Target, a DUF3297 family protein from Brevundimonas: MSDTPPDRLSVDPDSPFHDAEVLQRDVGVRFKGEDKTNVEEYCVSEGWVRLAVGKGVDRRGKALTVKLQGPVEPYFRNG

Starting nanobody: EVQLVESGGGLVQAGGSLRLSCAASGSISGVREMGWYRQAPGKQRVVVASISRGGGTTYSNSVKGRFTISRDNAKNTVYLQMNSLKPEDTAVYYCWLLEGMGTSYWGQGTQVTVSS

Co-folded model of the target and the binder:
């Protein structure tokens, strides 16, 4: 069954973990039991998320992020 | 919060063309992904085309060579040029926009009807 998002997913189109078909199913990410917004990448098996810091980007146009360790539960927000 | 407004739908004869527009209420220059979906009566909503922040595009096999997605960051608008339309393309077409996981937006949809 493919009712859950993959173990690792990124919104960065240059990442090998980018998957447009999965992202278009409106993925939500729960971290330490709380829904997070603006999640740039997560990994369930390694237990982390990368969250965008504001709306800023680096010199390459990539989002500025922080990496937080903890339990990660991705899910499809619209079903 | 971003609002999306689709336009350009309507009734067209098979073989004809339509251009859909999706205007966003805010800047789309930093948006990670935008796309078009369609839902035919009694069927699941499926991807038609997407465009990433870097300009990379993807298309479903059923529309490759006939549909072209593009974006105009200055006008905060994404387009879907639909050529060589077939009755099978009849559906409600939805614009979709991703700012990041947990933050995405959908339009209300625009009807496209292709008669034989």
């Amino acid at each position: 069954m493919s009712d859950t998002p993959p173990d690792r997913l990124s919104v960065d189109p240059d990442s090998p973990f980018h998957d447009a078909e999965v992202l278009q199913r409106d993925v939500g990410v729960r971290f330490k039991g709380e829904d997070k917004t603006n999640v740039e990448e997560y990994c369930v098996s390694e237990g982390w998320v990368r969250l965008a810091v504001g709306k800023g980007v680096d010199r390459r146009g990539k989002a500025l992020t922080v990496k937080l360790q903890g339990p990660v539960e991705p899910y499809f927000r619209n079903g | 919060e971003v609002q999306l407004v689709e336009s350009g739908g309507g009734l067209v004869q098979a073989g004809g063309s339509l251009r859909l527009s999706c205007a966003a209420s805010g800047s789309i220059s930093g948006v990670r992904e935008m796309g078009w979906y369609r839902q035919a009566p009694g069927k699941q909503r499926v991807v038609v085309a997407s465009i990433s922040r870097g300009g990379g595009t993807t298309y479903s096999n059923s529309v490759k060579g006939r549909f072209t997605i593009s974006r105009d960051n200055a006008k905060n608008t994404v387009y879907l040029q639909m050529n060589s339309l077939k009755p099978e393309d009849t559906a409600v077409y939805y614009c979709w926009l991703l700012e990041g996981m947990g933050t995405s937006y959908w339009g209300q949809g625009t009807q496209v009807t292709v008669s034989s």

The site combines target strands (L9, V27, V29, E40 to Y42), neighboring loops (V11, P13, H18, D26, N38, V39, R77) and a helix carrying L23 and Q24. The nanobody's CDR3 lies against the strands, CDR1 reaches E40 and H18, and framework residues meet the helix. Numbering is sequential along each chain, not by an antibody scheme. All structures and binding outcomes here are computed predictions, not measurements.

Step 1 makes L98F and G102L in the nanobody's CDR3. L98 packs against target V11 and L23, while G102 hydrogen-bonds through its backbone to target V27 and R77. Computed binding goes down, and the model cannot place the nanobody reliably. Either larger side chain could crowd the loop. Both mutations are dropped.

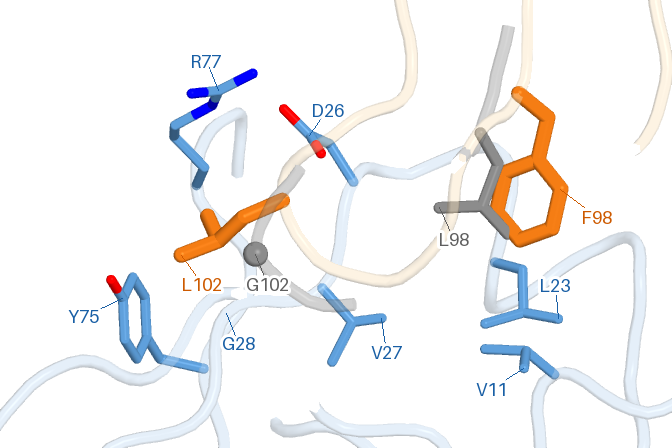
L98F and G102L near target V11, L23, V27 and R77, with old side chains gray, new ones orange and target residues blue. In every panel, a dashed line is a polar contact in that particular model; a bond that most other predictions lack is treated as absent in the text.

Step 2 is R53S in CDR2, where the arginine only grazes target V57, G61, K62 and A63. The mutation is predicted to be advantageous and joins the best design so far. S53 merely brushes target P13, so the gain may come from removing a long, positive side chain that contributes little and sits near the target's K62.

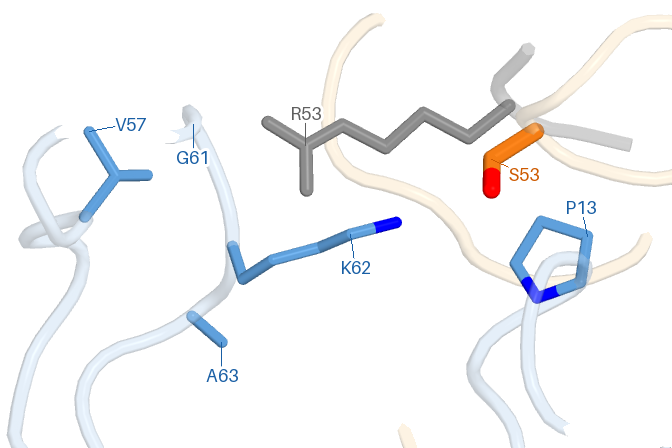
R53S with target P13, V57, G61, K62 and A63.

Step 3 combines W96S and G102D in CDR3. W96 rests on the target helix at L23 and Q24, and G102 bonds to target V27 and R77. Computed binding goes up, and both are carried forward. S96 makes no lasting contact, while D102 keeps the backbone bonds. The nanobody shifts, and its M101 trades a backbone bond with target V39 for one with V27. Losing the bulky tryptophan may let the loop resettle, and aspartate may suit the nearby positive R77, but their effects cannot be separated.

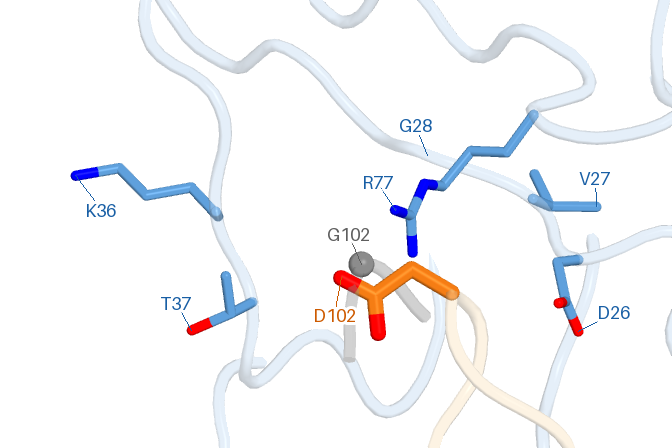
G102D with target D26, V27, G28 and R77.

Step 4 tests M101I. This CDR3 methionine nestles among target L9, S10, V11, V27, V39 and Y42, a largely hydrophobic pocket. The swap is predicted to diminish binding and is not kept. I101 still packs extensively, but its backbone bond moves from V27 to V39, and in the shifted complex the nanobody's E33 loses target H18. A branched side chain probably fits only by displacing the rest of the interface.

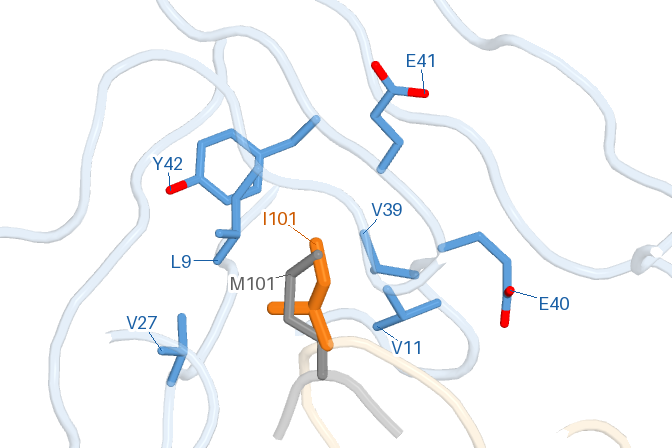
M101I among target L9, V11, V27, V39 and Y42.

Step 5 pairs M101F with S104E, also in CDR3. M101 fills the pocket, and S104 bonds to target D26 through both backbone and side chain. The pair is predicted to be very damaging, leaves no dependable binding geometry and is discarded. A rigid ring may not fit the pocket, and glutamate would put a negative charge beside D26.

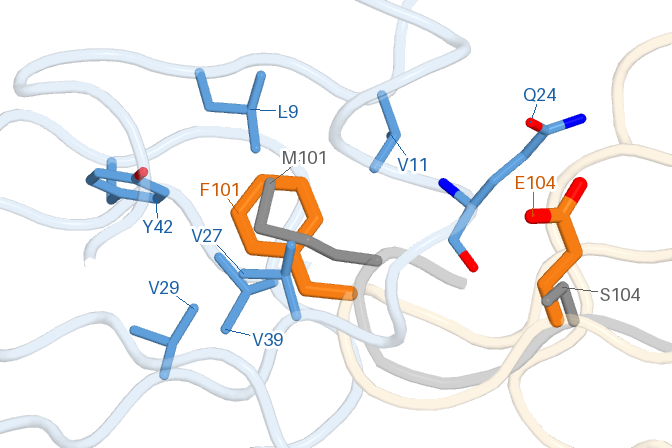
M101F and S104E near target L9, V11, Q24, V27 and Y42.

Step 6 makes G54R in CDR2 and returns position 102 to glycine with D102G. G54 has no regular target partner, while D102 bonds to target V27 and R77. Computed binding falls sharply, the placement becomes uncertain, and neither is retained. Glycine made those same bonds earlier, so either the new arginine is at fault or the resettled loop now needs a side chain at 102.

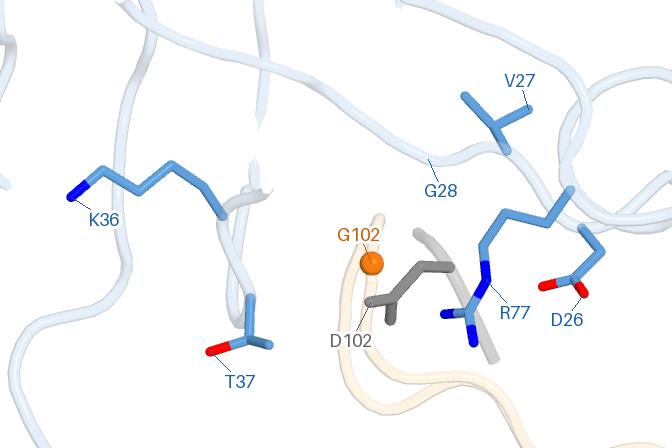
D102G with target D26, V27, G28 and R77.

Step 7 is R32I in CDR1. The arginine lies against target V11 and forms a salt bridge with target E40. This mutation is predicted to be very harmful, and R32 stays. No convincing complex emerges. Isoleucine is hydrophobic like V11 but cannot pair with a carboxylate, which suggests that the salt bridge anchors the nanobody.

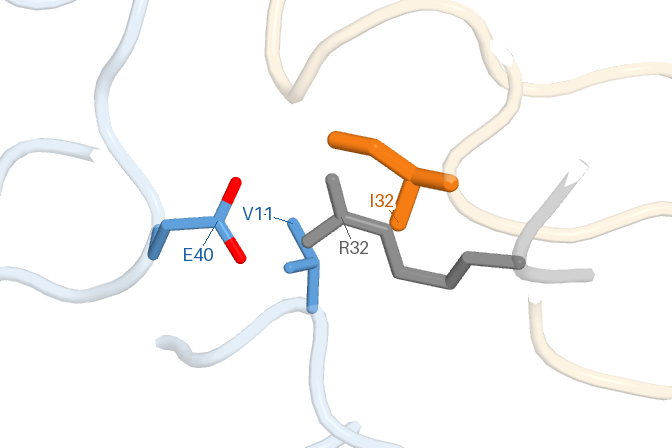
R32I with target V11 and E40.

Step 8 introduces L98G and S104N. In the best design so far, L98 touches target L23 and S104 holds target D26. Together they are predicted to diminish binding greatly and are set aside. The model finds no clear way to dock this variant. Glycine removes hydrophobic packing and may loosen CDR3, while asparagine may be too long to reproduce serine's bond.

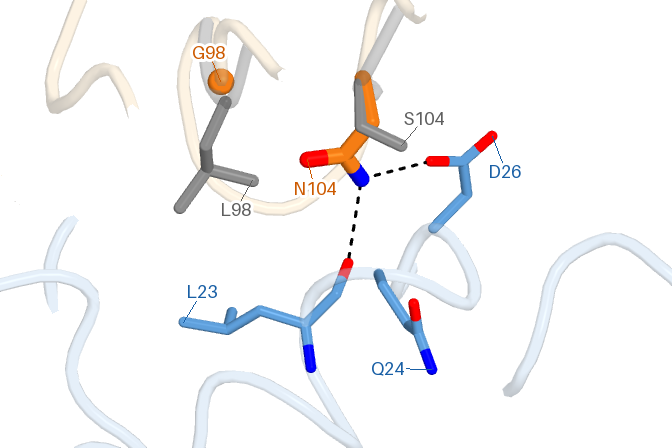
L98G and S104N with target L23, Q24 and D26.

Step 9 combines R32E and M101F, changing the partner of target E40 and the occupant of the pocket. Computed binding goes far down, with no trustworthy placement, and both are rejected. Glutamate would be expected to repel E40. Phenylalanine has again arrived with another mutation, so its own cost remains unknown.

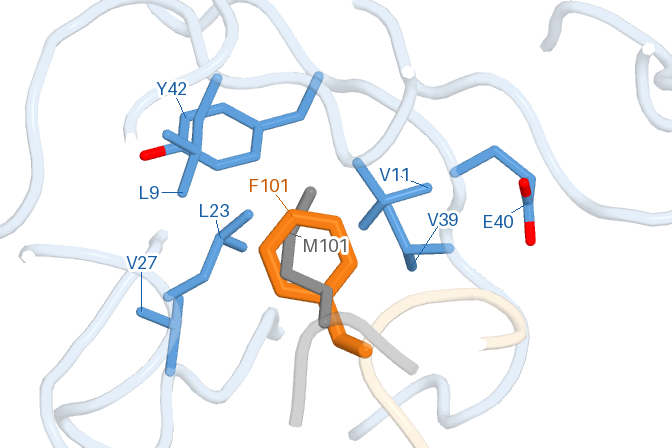
M101F among target L9, V11, V27, V39 and Y42.

Step 10 makes T103Y and S104R in CDR3. T103 now only skims target D26 and R77, while S104 bonds to D26. The pair is predicted to be strongly damaging and is dropped. The nanobody's position is left unresolved. Although arginine complements D26 in charge, this stretch may lie too close to the target for large side chains.

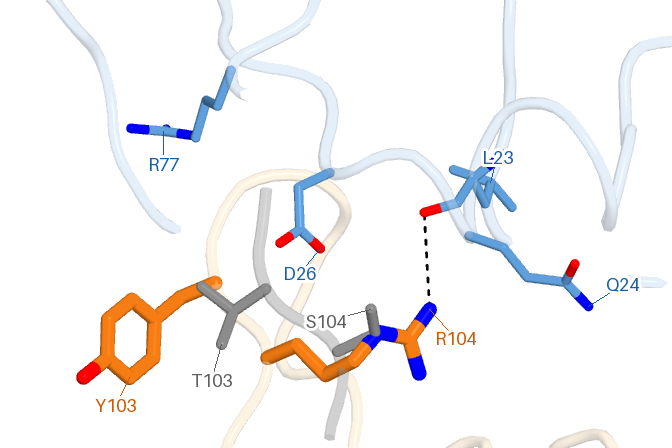
T103Y and S104R with target L23, Q24, D26 and R77.

Step 11 brings E33L in CDR1 and G100A in CDR3. E33 hydrogen-bonds to target H18, and G100 lightly touches target V11. Computed binding drops steeply, so neither is kept. L33 hardly reaches H18, A100 packs against target N38, and the nanobody shifts, losing the backbone bond from its S104 to target D26. Leucine may give up a polar contact for little in return, or the added methyl at 100 may push CDR3 out of place.

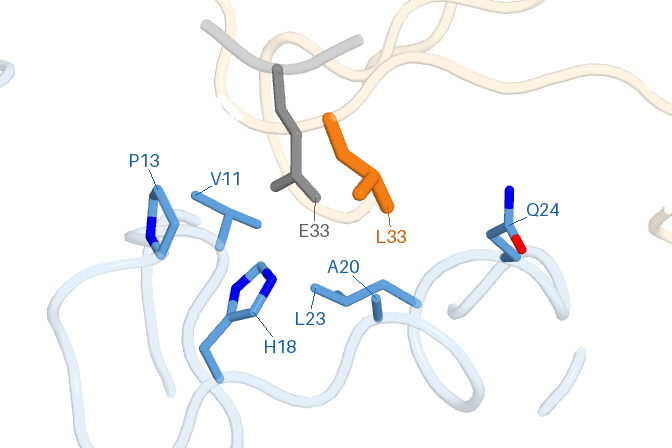
E33L with target V11, P13 and H18.

Step 12 tests M101V and D102R, at the pocket residue and its neighbor bonded to target V27 and R77. The predicted effect is very harmful, no reliable complex forms, and both are discarded. Valine is short and branched, so it may underfill the pocket, while arginine could be repelled by R77.

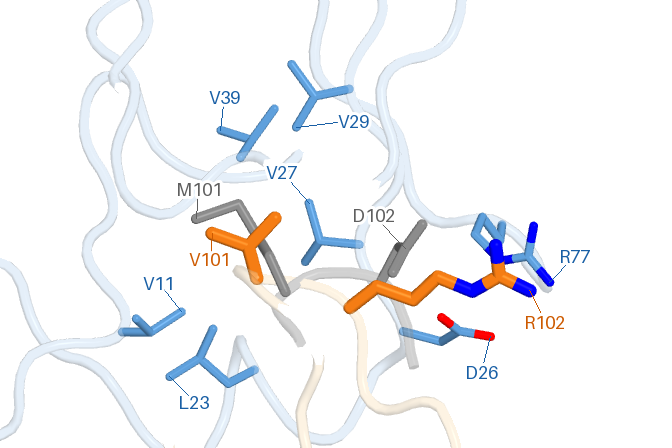
M101V and D102R with target V11, V27, V29, V39 and R77.

Step 13 makes R32Y and D102W. R32 contacts target V11 and E40, and D102 contacts target V27 and R77. Computed binding goes down by a wide margin, and the pair is not adopted. Y32 has no stable contact. W102 spreads over target G28, D35, T37 and R77 but loses the backbone bond to V27. The added packing apparently cannot replace that bond and the salt bridge.

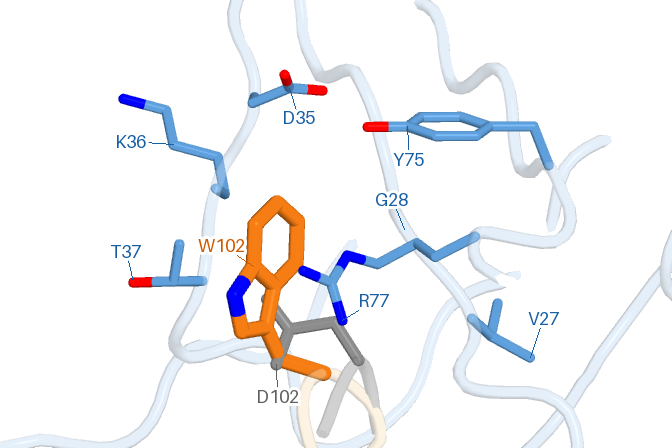
D102W with target V27, G28, D35, T37 and R77.

Step 14 couples R32I with D102E, again changing the partners of target E40 and of V27 and R77. The combination is predicted to diminish binding severely, gives no credible placement and is dropped. R32I did the same alone, so this says little about glutamate at 102, except that it offers no rescue.

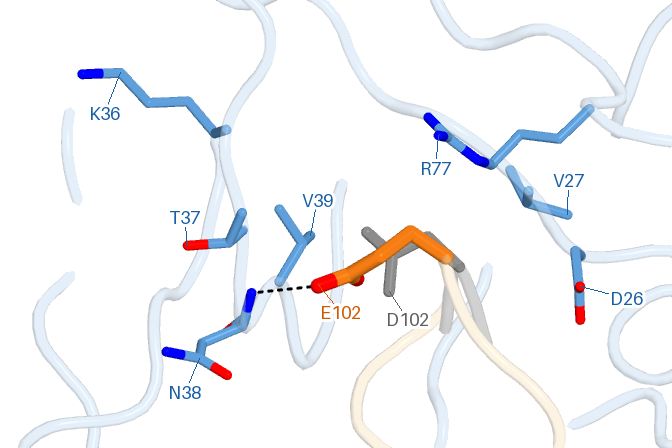
D102E with target D26, V27, T37 and R77.

Step 15 is M101L, in the pocket lined by target L9, V11, V27, V39 and Y42. It is predicted to be highly damaging, and methionine stays. The model no longer settles on a binding geometry. Leucine matches methionine closely in size and hydrophobicity, so, as with isoleucine, shape is the likely problem: the pocket seems to need a flexible, unbranched chain.

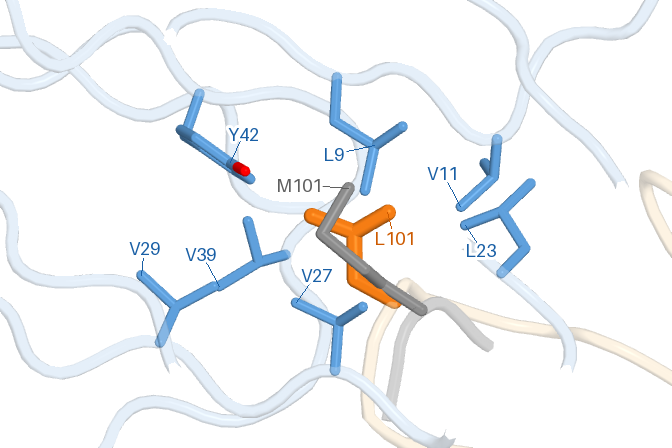
M101L among target L9, V11, V27, V39 and Y42.

Step 16 combines E33Y and D102N. E33 bonds to target H18, and D102 to target V27 and R77. The pair is predicted to boost binding, and both are kept. Y33 packs against target V11, D12, P13 and E40 and hydrogen-bonds to E40, while N102 preserves the backbone bonds. The nanobody shifts so that its framework Y37 takes over H18. Tyrosine plausibly supplies packing and a polar bond that leucine did not, though asparagine may share the credit. Negative charge at 102 appears dispensable.

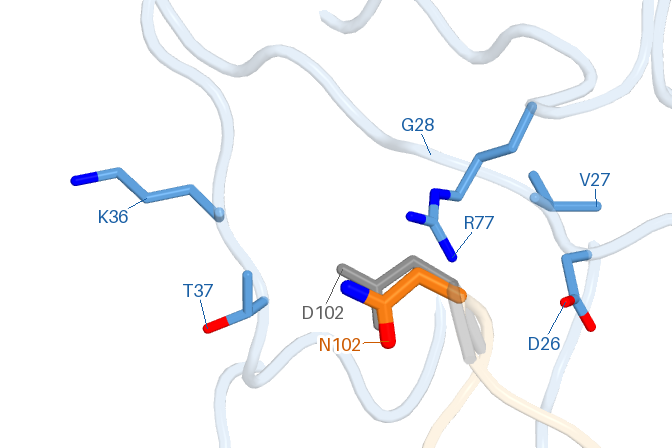
D102N with target D26, V27, G28 and R77.

The best design overall carries E33Y, R53S, W96S and G102N. Its computed binding is far above that of the start, and its interface is predicted with moderate confidence.

Final nanobody: EVQLVESGGGLVQAGGSLRLSCAASGSISGVRYMGWYRQAPGKQRVVVASISSGGGTTYSNSVKGRFTISRDNAKNTVYLQMNSLKPEDTAVYYCSLLEGMNTSYWGQGTQVTVSS

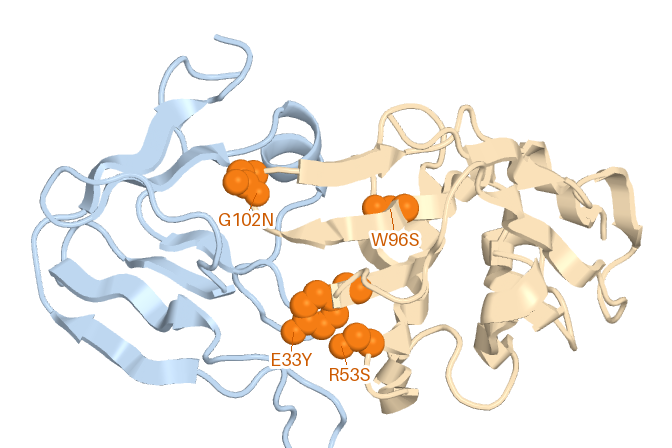
The final complex, with the target pale blue, the nanobody pale orange and side chains that differ from the start as orange spheres.

The predictions favor two nanobody anchors against this target, each supported by single mutations: arginine at 32, pairing with target E40, and methionine at 101, in the pocket of target L9, V27, V39 and Y42. Beside the methionine, they favor a modest polar residue at 102, asparagine or aspartate, whose backbone bonds to target V27 and R77. Tyrosine at 33, covering target V11 to P13, serine at 104, holding target D26, and leucine at 98, against target V11, complete the core, although these were only tested in pairs. Serine suffices at 53 and 96.

The predictions argue against giving up the salt bridge, putting branched side chains at 101 and, less certainly, adding bulk at 98 or from 102 to 104. Extra packing is not expected to help if it costs the backbone pairing with the target strand at V27.